Minibinder variants against Nocardia EnvR

The target was the DNA-binding transcriptional regulator EnvR from Nocardia.

Target sequence: MPESVGLREQEKARVRRELMDAALRLFERQGYEQTTVQQIADAVRVSRRTFHRHFPSKAAVVFGHEEDLVAFLLAAMDRRPPEESAPTALRGALRELLVHEPDAEQRREQAATVRRARQVLITNPELRQENFTGAVLRRHVLAEHFARRAGLVEADLRTQVAAAACFAALGVGLDHWVVNTDRSLSALHETLDGAIATLQDGLDV

Starting binder sequence: SDEVLRRFASDIRAGLERAKQARTPEGREEAARQLRDKIDEFKRFAERQPDDGSPAMQEALRAMARAMIWLIRHR

Backbone model:
């Protein structure tokens, strides 16, 4: 059985999640600036070299949740009817992931991690500047996906604008959810879905 | 530099083609792992570079984006 390939990939994903969790715990306990890469690596019992295999910087660890979220959303969007517009497909994907997910406990844990990471960003706004390239990469991935959904070889202005707007709207929605007293998956879904719906309603504000 | 960015773009595109053309699940997963490693290497390089919007940087970002979409669809 070729299980060793799947096991190595599962192990890499496990180490990555452990590094993100350890980093968040340290950031919450002692502060972002006071936490070193060595301390994060030690908490997971891996080397600094292993840490850098997963993350180019300490700041990138905070943004790892956004990379994971984008991957989940794109996979769910691929299951949506091809005739749906990209924002509509995104809303369907959010509903599927946050309302109809069979493993709700795992999804709640993922949401809790996203909330913790977002709180670090809110209290340390300079971190967004430290992960500029990561944000650019994520926007390009979304734009490429939107273009392919629209049958385009390459993202045009319209699809680039749509992807950028949806990415920004999700970020604003997450910021609203982080300060919400209702921490449920239902509240998360309502907030993110509402943010995309606001774009679809128009921007005459 | 532009030359390094274009090499990343070329390497990522080649890695994607190897993964697409793999004939066994084991070969595909190994090619996919190598592709993910190359993408991670590019991310580390790009993090240390300013994003100046150069054609070379855009080419590498597009190659990476296409590879990442394929990886998501094929695990």
């Amino acid at each position: 059985m070729p299980e060793s390939v799947g096991l190595r990939e599962q192990e890499k994903a496990r180490v990555r999640r452990e590094l993100m969790d350890a980093a968040l715990r340290l950031f919450e306990r002692q502060g972002y600036e006071q936490t070193t890469v060595q301390q994060i690596a030690d908490a997971v019992r891996v080397s600094r070299r292993t840490f850098h295999r997963h993350f180019p910087s300490k700041a990138a660890v905070v943004f790892g949740h956004e990379e994971d979220l984008v991957a989940f959303l794109l996979a769910a969007m691929d299951r949506r009817p091809p005739e749906e517009s990209a924002p509509t497909a995104l809303r369907g994907a959010l509903r599927e992931l946050l309302v109809h997910e069979p493993d709700a406990e795992q999804r709640r844990e993922q949401a809790a991690t996203v909330r913790r990471a977002r709180q670090v960003l809110i209290t340390n706004p300079e971190l967004r500047q430290e992960n500029f390239t990561g944000a650019v990469l994520r926007r390009h991935v979304l734009a490429e996906h939107f273009a392919r959904r629209a049958g385009l070889v390459e993202a045009d202005l319209r699809t680039q604008v749509a992807a950028a707007a949806c990415f920004a709207a999700l970020g604003v929605g997450l910021d609203h959810w982080v300060v919400n007293t209702d921490r449920s998956l239902s509240a998360l879904h309502e907030t993110l879905d509402g943010a995309i719906a606001t774009l679809q309603d128009g921007l005459d504000v | 530099s532009d030359e390094v960015l274009r090499r990343f773009a070329s390497d990522i595109r080649a890695g994607l083609e190897r993964a697409k053309q793999a004939r066994t699940p084991e070969g595909r997963e190994e090619a996919a792992r190598q592709l993910r490693d190359k993408i991670d290497e590019f991310k580390r390089f790009a993090e240390r570079q300013p994003d100046d919007g150069s054609p070379a940087m855009q080419e590498a970002l597009r190659a990476m984006a296409r590879a990442m979409i394929w990886l998501i669809r094929h695990r």

Every structure and outcome described here was predicted by computation, and none was measured.

Trial 1. The binder mutations Arg66Lys and Ile69Val together gave a predicted gain over the starting sequence. The starting binder could not be placed reliably on the target, whereas the variant settled with helix 3 at the interface. Lys66 lay against target Glu144, formed salt bridges with it and Glu154, and hydrogen bonded to the backbone of target Val153. Val69 rested on target Glu144 and His145. A lysine suits this acidic patch, but the old arginine was also positive, and neither mutation could be credited separately. The variant became the parent sequence for the next trial.

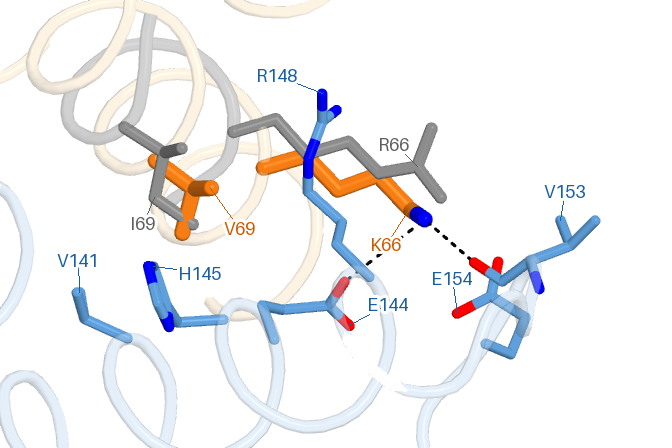
Arg66Lys and Ile69Val near target Glu144, His145, Val153 and Glu154, with old side chains in gray, new ones in orange and target residues in blue. Only one of the repeated predictions is pictured each time, with dashes for its possible hydrogen bonds; the text counts only contacts that most of the models share.

Trial 2. With Ala65Arg and Arg73Ala in helix 3, computed binding went down sharply. In the parent sequence, Ala65 was tucked against target His140, Val141 and Glu144, and Arg73 made a salt bridge with target Asp78. The variant had no dependable binding position. Crowding at position 65, loss of the charge pair at position 73, or both may have been responsible.

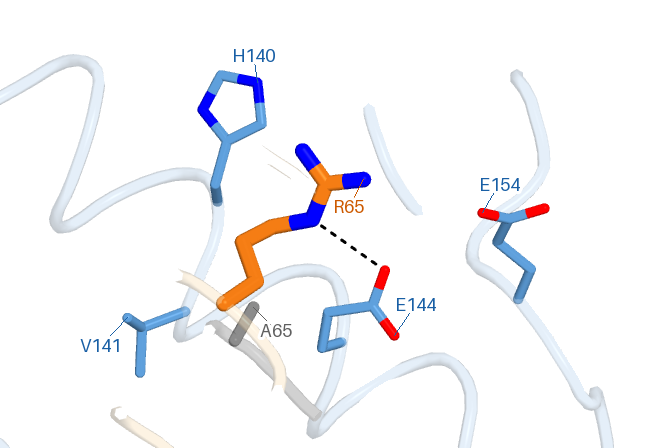
Ala65Arg with target His140, Val141, Glu144 and Glu154.

Trial 3. Predicted binding was weaker with Gln58Arg and Met68Phe. On helix 3, Gln58 had hydrogen bonded to target His140 and Met68 had leaned on target Val141, but the variant's placement was uncertain. A rigid ring may fit less well than flexible methionine, although the arginine could equally have caused the loss.

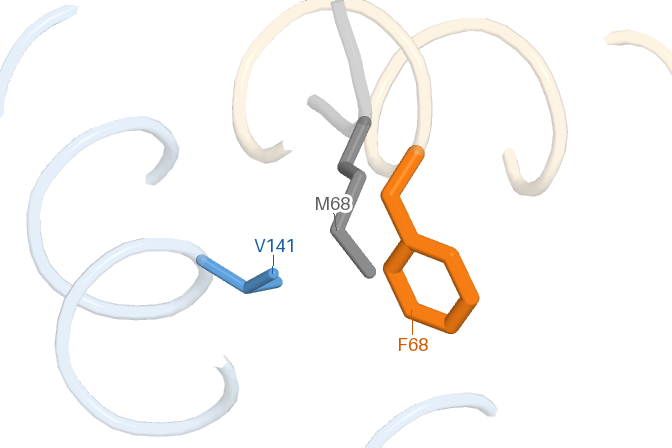
Met68Phe beside target Val141.

Trial 4. Combining Gln58Ser with Leu61His produced a large predicted loss. Leu61, in helix 3, had covered target Leu137 and His140, next to the hydrogen bond made by binder Gln58. No reliable complex emerged for the variant. Polar histidine is plausibly a poor partner for the target's leucine, but its effect could not be separated from that of shortening residue 58.

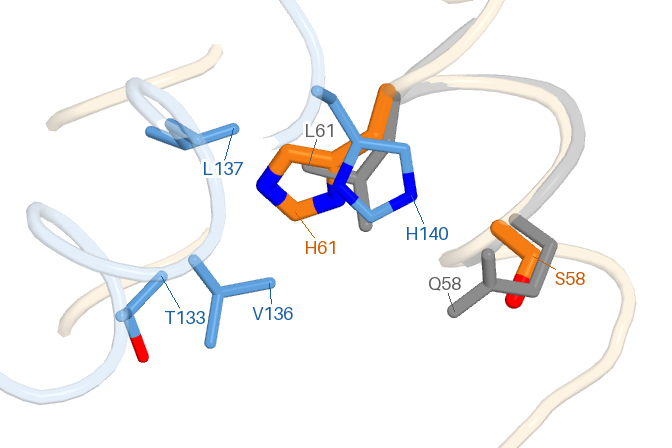
Leu61His and Gln58Ser, with the variant laid onto the earlier design's pose, near target Thr133, Val136, Leu137 and His140.

Trial 5. Arg62Lys left computed binding essentially unchanged. Both side chains only grazed target Glu154 from helix 3, so exchanging one positive residue for another probably had little to disturb. The parent sequence was kept.

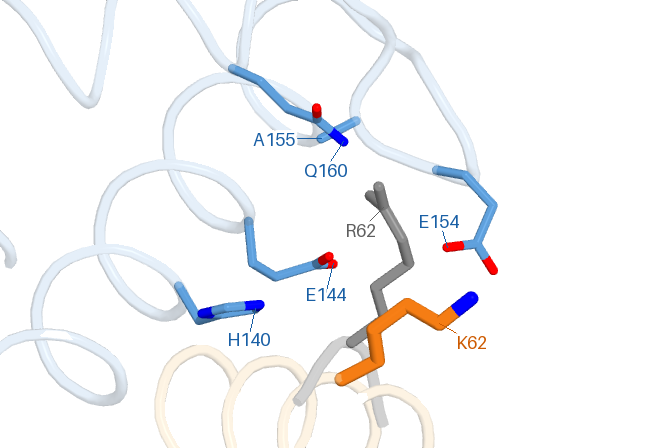
Arg62Lys with target His140, Glu144 and Glu154.

Trial 6. Arg75Ile, at the binder's C terminus, made no appreciable difference to predicted binding. Arg75 had sat near the similarly charged target Arg79, while isoleucine found no lasting partner. Elsewhere, binder Met68 picked up target Leu137 and binder Met64 lost target Val141. Removing the possible repulsion brought no net benefit, and the mutation was dropped.

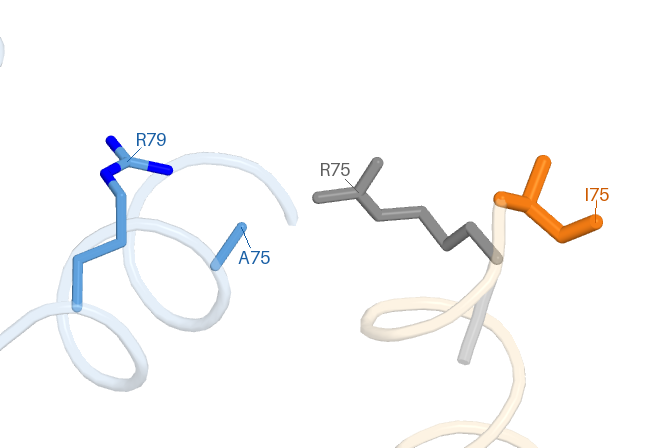
Arg75Ile with target Ala75 and Arg79.

Trial 7. The Leu61Ile variant was expected to be a stronger binder. Isoleucine touched target Leu137 and His140, just as leucine had. In helix 2, Arg36 gained a salt bridge with target Glu9, and Arg44 a hydrogen bond to the backbone of target His52. Meanwhile, binder Asp51, Gln58 and Met64 lost their interactions with target Phe132, His140 and Val141, respectively. The differently branched hydrophobic side chain may have reseated the binder, since its own contacts did not explain the result. Ile61 entered the parent sequence.

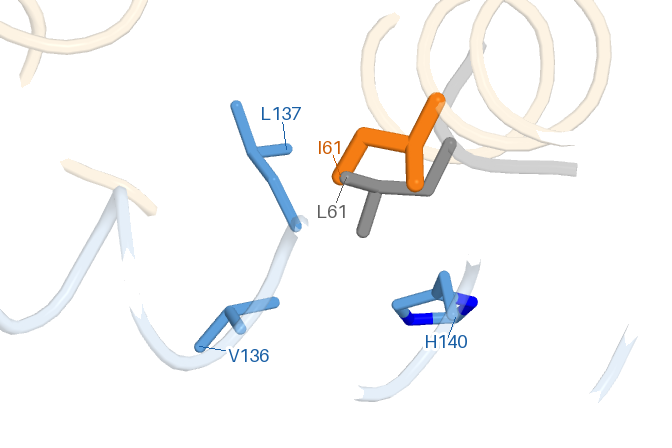
Leu61Ile with target Val136, Leu137 and His140.

Trial 8. Computed binding held steady with Met64Ile. Either side chain reached target Leu137 from helix 3, suggesting that this spot accepts more than one hydrophobic shape. Binder Ala46 and Arg73 gained packing against target Thr133 and Asp78, respectively, while binder Arg44 lost its hydrogen bond to target His52. Methionine was retained.

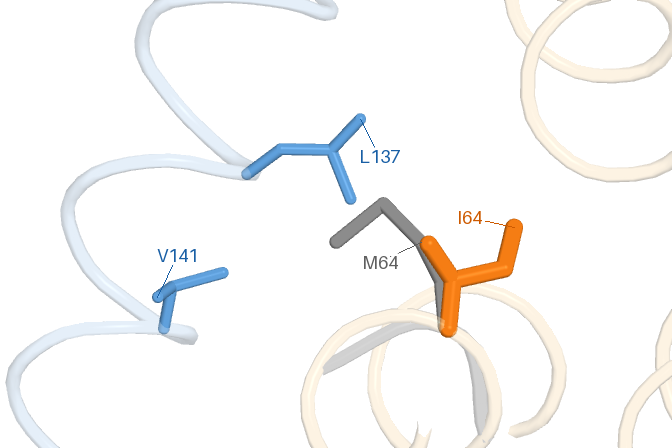
Met64Ile with target Leu137 and Val141.

Trial 9. The charge reversal Glu30Arg in helix 2 gave neither a predicted gain nor a loss. The salt bridge from Glu30 to target Arg8 disappeared, as did the one from binder Arg36 to target Glu9, and the new arginine made no consistent contact. These charge pairs appeared dispensable, as solvent-exposed ones often are. The parent sequence stayed as it was.

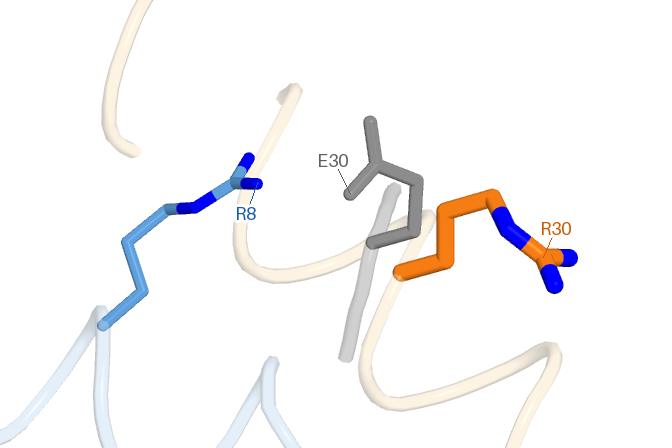
Glu30Arg beside target Arg8.

Trial 10. With Arg44Asn, predicted binding was about the same. The shorter helix 2 side chain still met target Pro56 but gave up the hydrogen bond to the backbone of target His52. As in trial 8, that bond seemed to matter little. The mutation was not kept.

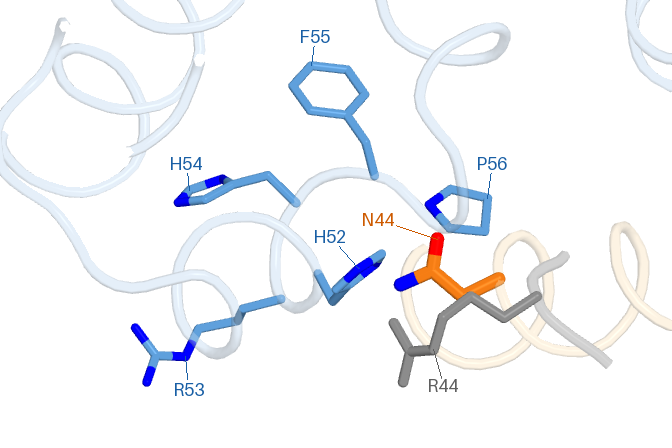
Arg44Asn with target His52, Arg53 and Pro56.

Trial 11. Val69Gly made predicted binding much weaker. Valine had nestled among target Glu144, His145 and Arg148, and without it the binder had no well-defined position. Glycine removes the packing side chain and also tends to destabilize helices, so both the contact surface and helix 3 itself may have suffered.

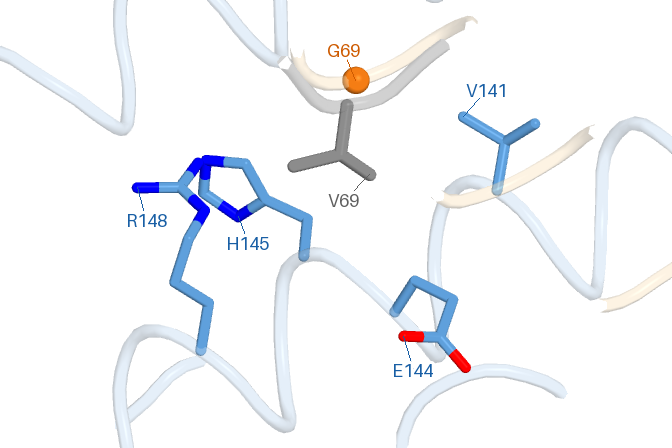
Val69Gly with target Val141, Glu144, His145 and Arg148.

Trial 12. Arg44Tyr brought a large predicted gain. Tyrosine kept the contact with target Pro56 and lay against target His52, where arginine had offered a hydrogen bond to the backbone. Binder Arg48 also gained a hydrogen bond to the backbone of target Pro56, and binder Met64 returned to target Val141. Aromatic rings pack well against histidine and proline, which may explain why tyrosine achieved what asparagine had not. Tyr44 was carried into the parent sequence.

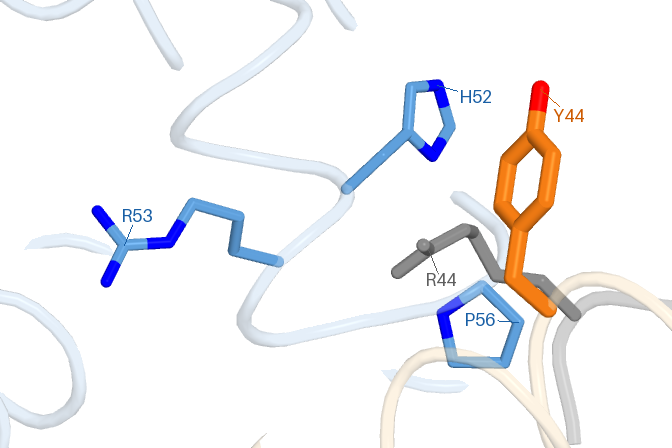
Arg44Tyr with target His52, Arg53 and Pro56.

Trial 13. Arg33Asp had no clear effect on computed binding. In helix 2, Arg33 had rested against target Arg8 despite their shared charge. Aspartate formed a salt bridge there instead, but also came close to the negative target Glu9. One repulsion was apparently traded for another, and the mutation was set aside.

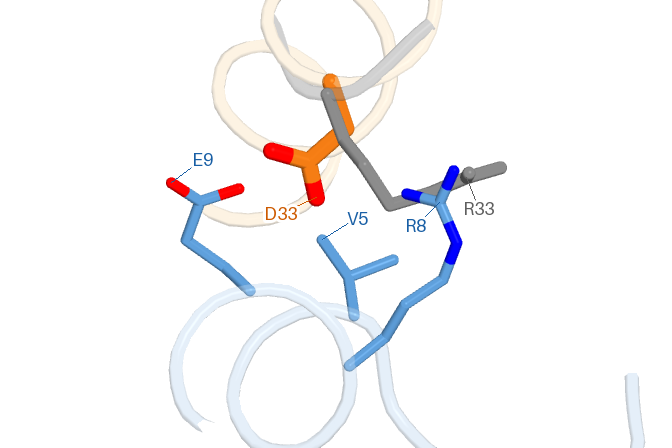
Arg33Asp with target Val5, Arg8 and Glu9.

Trial 14. The variant carrying Arg33Trp and Gln58His was expected to bind about as well as the parent sequence. Tryptophan spread across target Arg8, Glu9 and Lys12, while position 58 went from brushing target His140 to having no regular partner. Binder Glu30 gained a salt bridge with target Arg8, but binder Asp37 lost its bridge with target Lys12. These changes may have offset one another, and neither mutation was adopted.

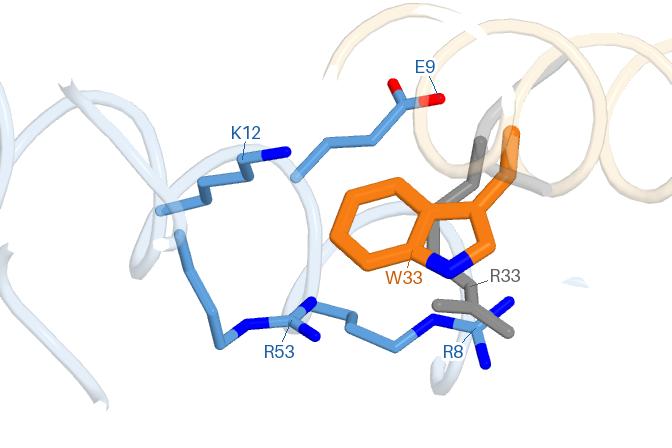
Arg33Trp with target Arg8, Glu9, Lys12 and Arg53.

Trial 15. Computed binding went down with Tyr44Ala. Alanine no longer reached target His52 and scarcely met target Pro56, whose backbone also lost the hydrogen bond from binder Arg48. This supported the inference that the ring's broad packing surface was useful, and tyrosine stayed.

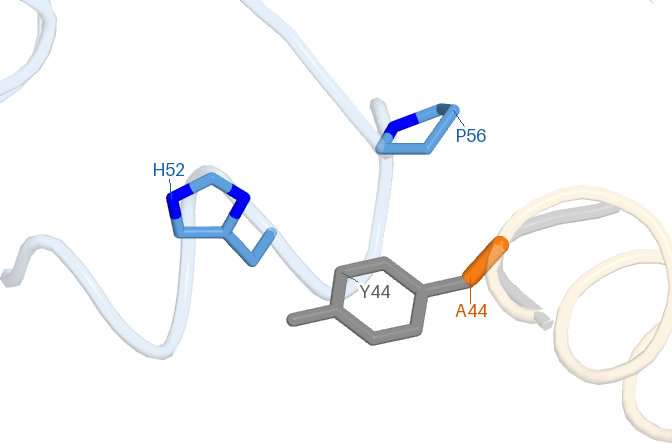
Tyr44Ala with target His52 and Pro56.

Trial 16. The Ile72Trp variant was expected to be a far weaker binder. Near the end of helix 3, Ile72 had fitted a hydrophobic patch formed by target Ala71, Leu74 and Ala75. Tryptophan exchanged target Ala75 for His145, while binder Phe42 and Met64 came away from target Leu137 and Val141, respectively. The ring was probably too bulky for the patch and disturbed packing farther along the interface.

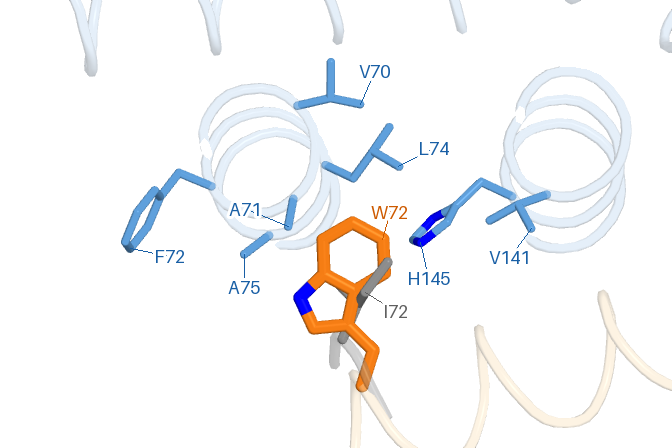
Ile72Trp with target Ala71, Leu74, Ala75 and His145.

Trial 17. A large predicted loss followed Asp37Phe in helix 2. Aspartate had formed a salt bridge with target Lys12, whereas phenylalanine only skimmed target Arg53. Also gone were the salt bridges from binder Arg36 and Asp40 to target Glu9 and Lys12, respectively, and the packing of binder Tyr44 against target His52. Because the Asp37 bridge had vanished without a net penalty in trial 14, this wider disruption was the likelier cause.

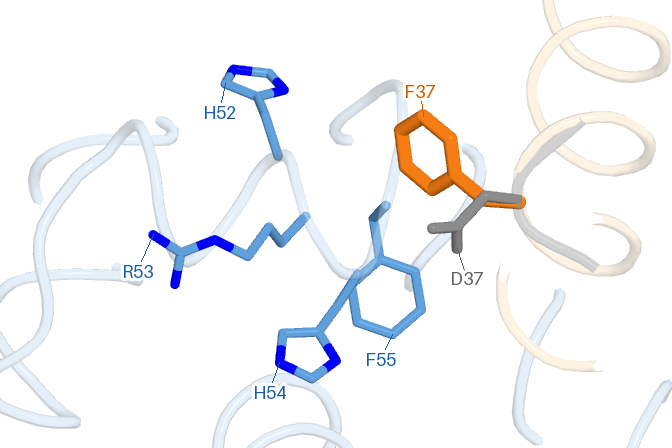
Asp37Phe, with the old binder laid onto the new pose, near target His52, Arg53, His54 and Phe55.

Trial 18. Glu29Ile left predicted binding where it was. Both side chains touched target Val5 from helix 2, and the carbon portion of glutamate may already have supplied what that contact could use. The parent sequence was retained.

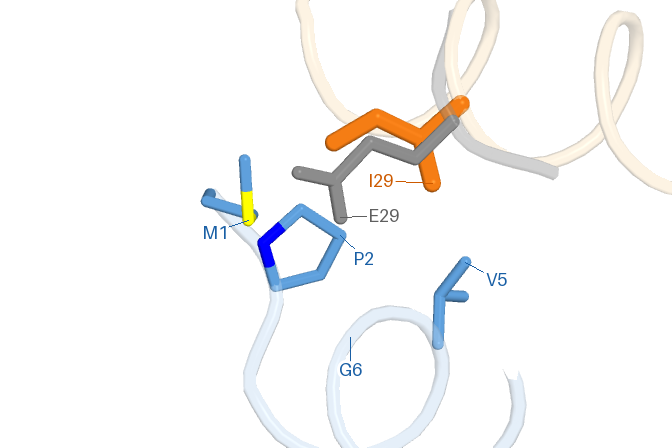
Glu29Ile with target Met1, Pro2, Val5 and Gly6.

The best design overall was the variant from trial 12, which carried Arg44Tyr, Leu61Ile, Arg66Lys and Ile69Val. Its interface was modelled with confidence, and its predicted binding was far stronger than that of the starting sequence.

Final binder sequence: SDEVLRRFASDIRAGLERAKQARTPEGREEAARQLRDKIDEFKYFAERQPDDGSPAMQEAIRAMAKAMVWLIRHR

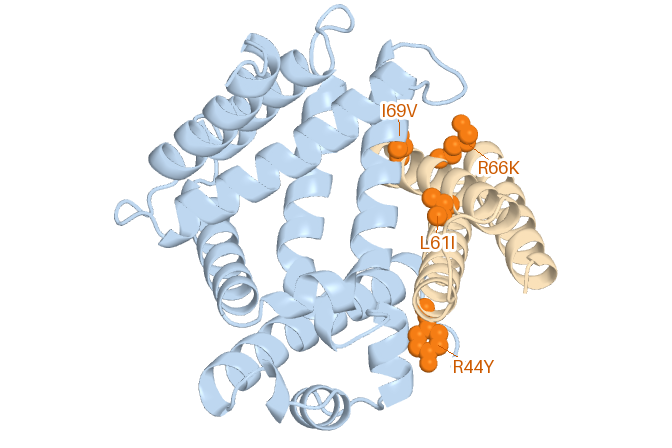
The whole final complex, with the target in pale blue, the binder in pale orange and the side chains that differ from the start as orange spheres.

Against this target, the predictions favored a closely fitted helix 3 with mostly small or medium hydrophobic side chains. Binder Ile61, Met64, Ala65 and Met68 covered the surface around target Leu137, His140 and Val141. Binder Val69 sat among target Glu144, His145 and Arg148, and binder Ile72 matched target Ala71, Leu74 and Ala75. Beside them, binder Lys66 supplied a positive charge for target Glu144 and Glu154, although its contribution was never isolated. On helix 2, the predictions favored tyrosine at position 44, against target His52 and Pro56, and aspartate over phenylalanine at position 37, near target Lys12.

The predictions disfavored removing packing surface at binder positions 44 and 69, or adding a bulky ring at positions 37 and 72. Histidine at 61, arginine at 65 and phenylalanine at 68 were also suspect, but each appeared only alongside another mutation. The substitutions tried at binder positions 29, 30, 33, 62, 64 and 75 changed little, and in this series well-fitted packing did more for computed binding than adjusting outlying charges.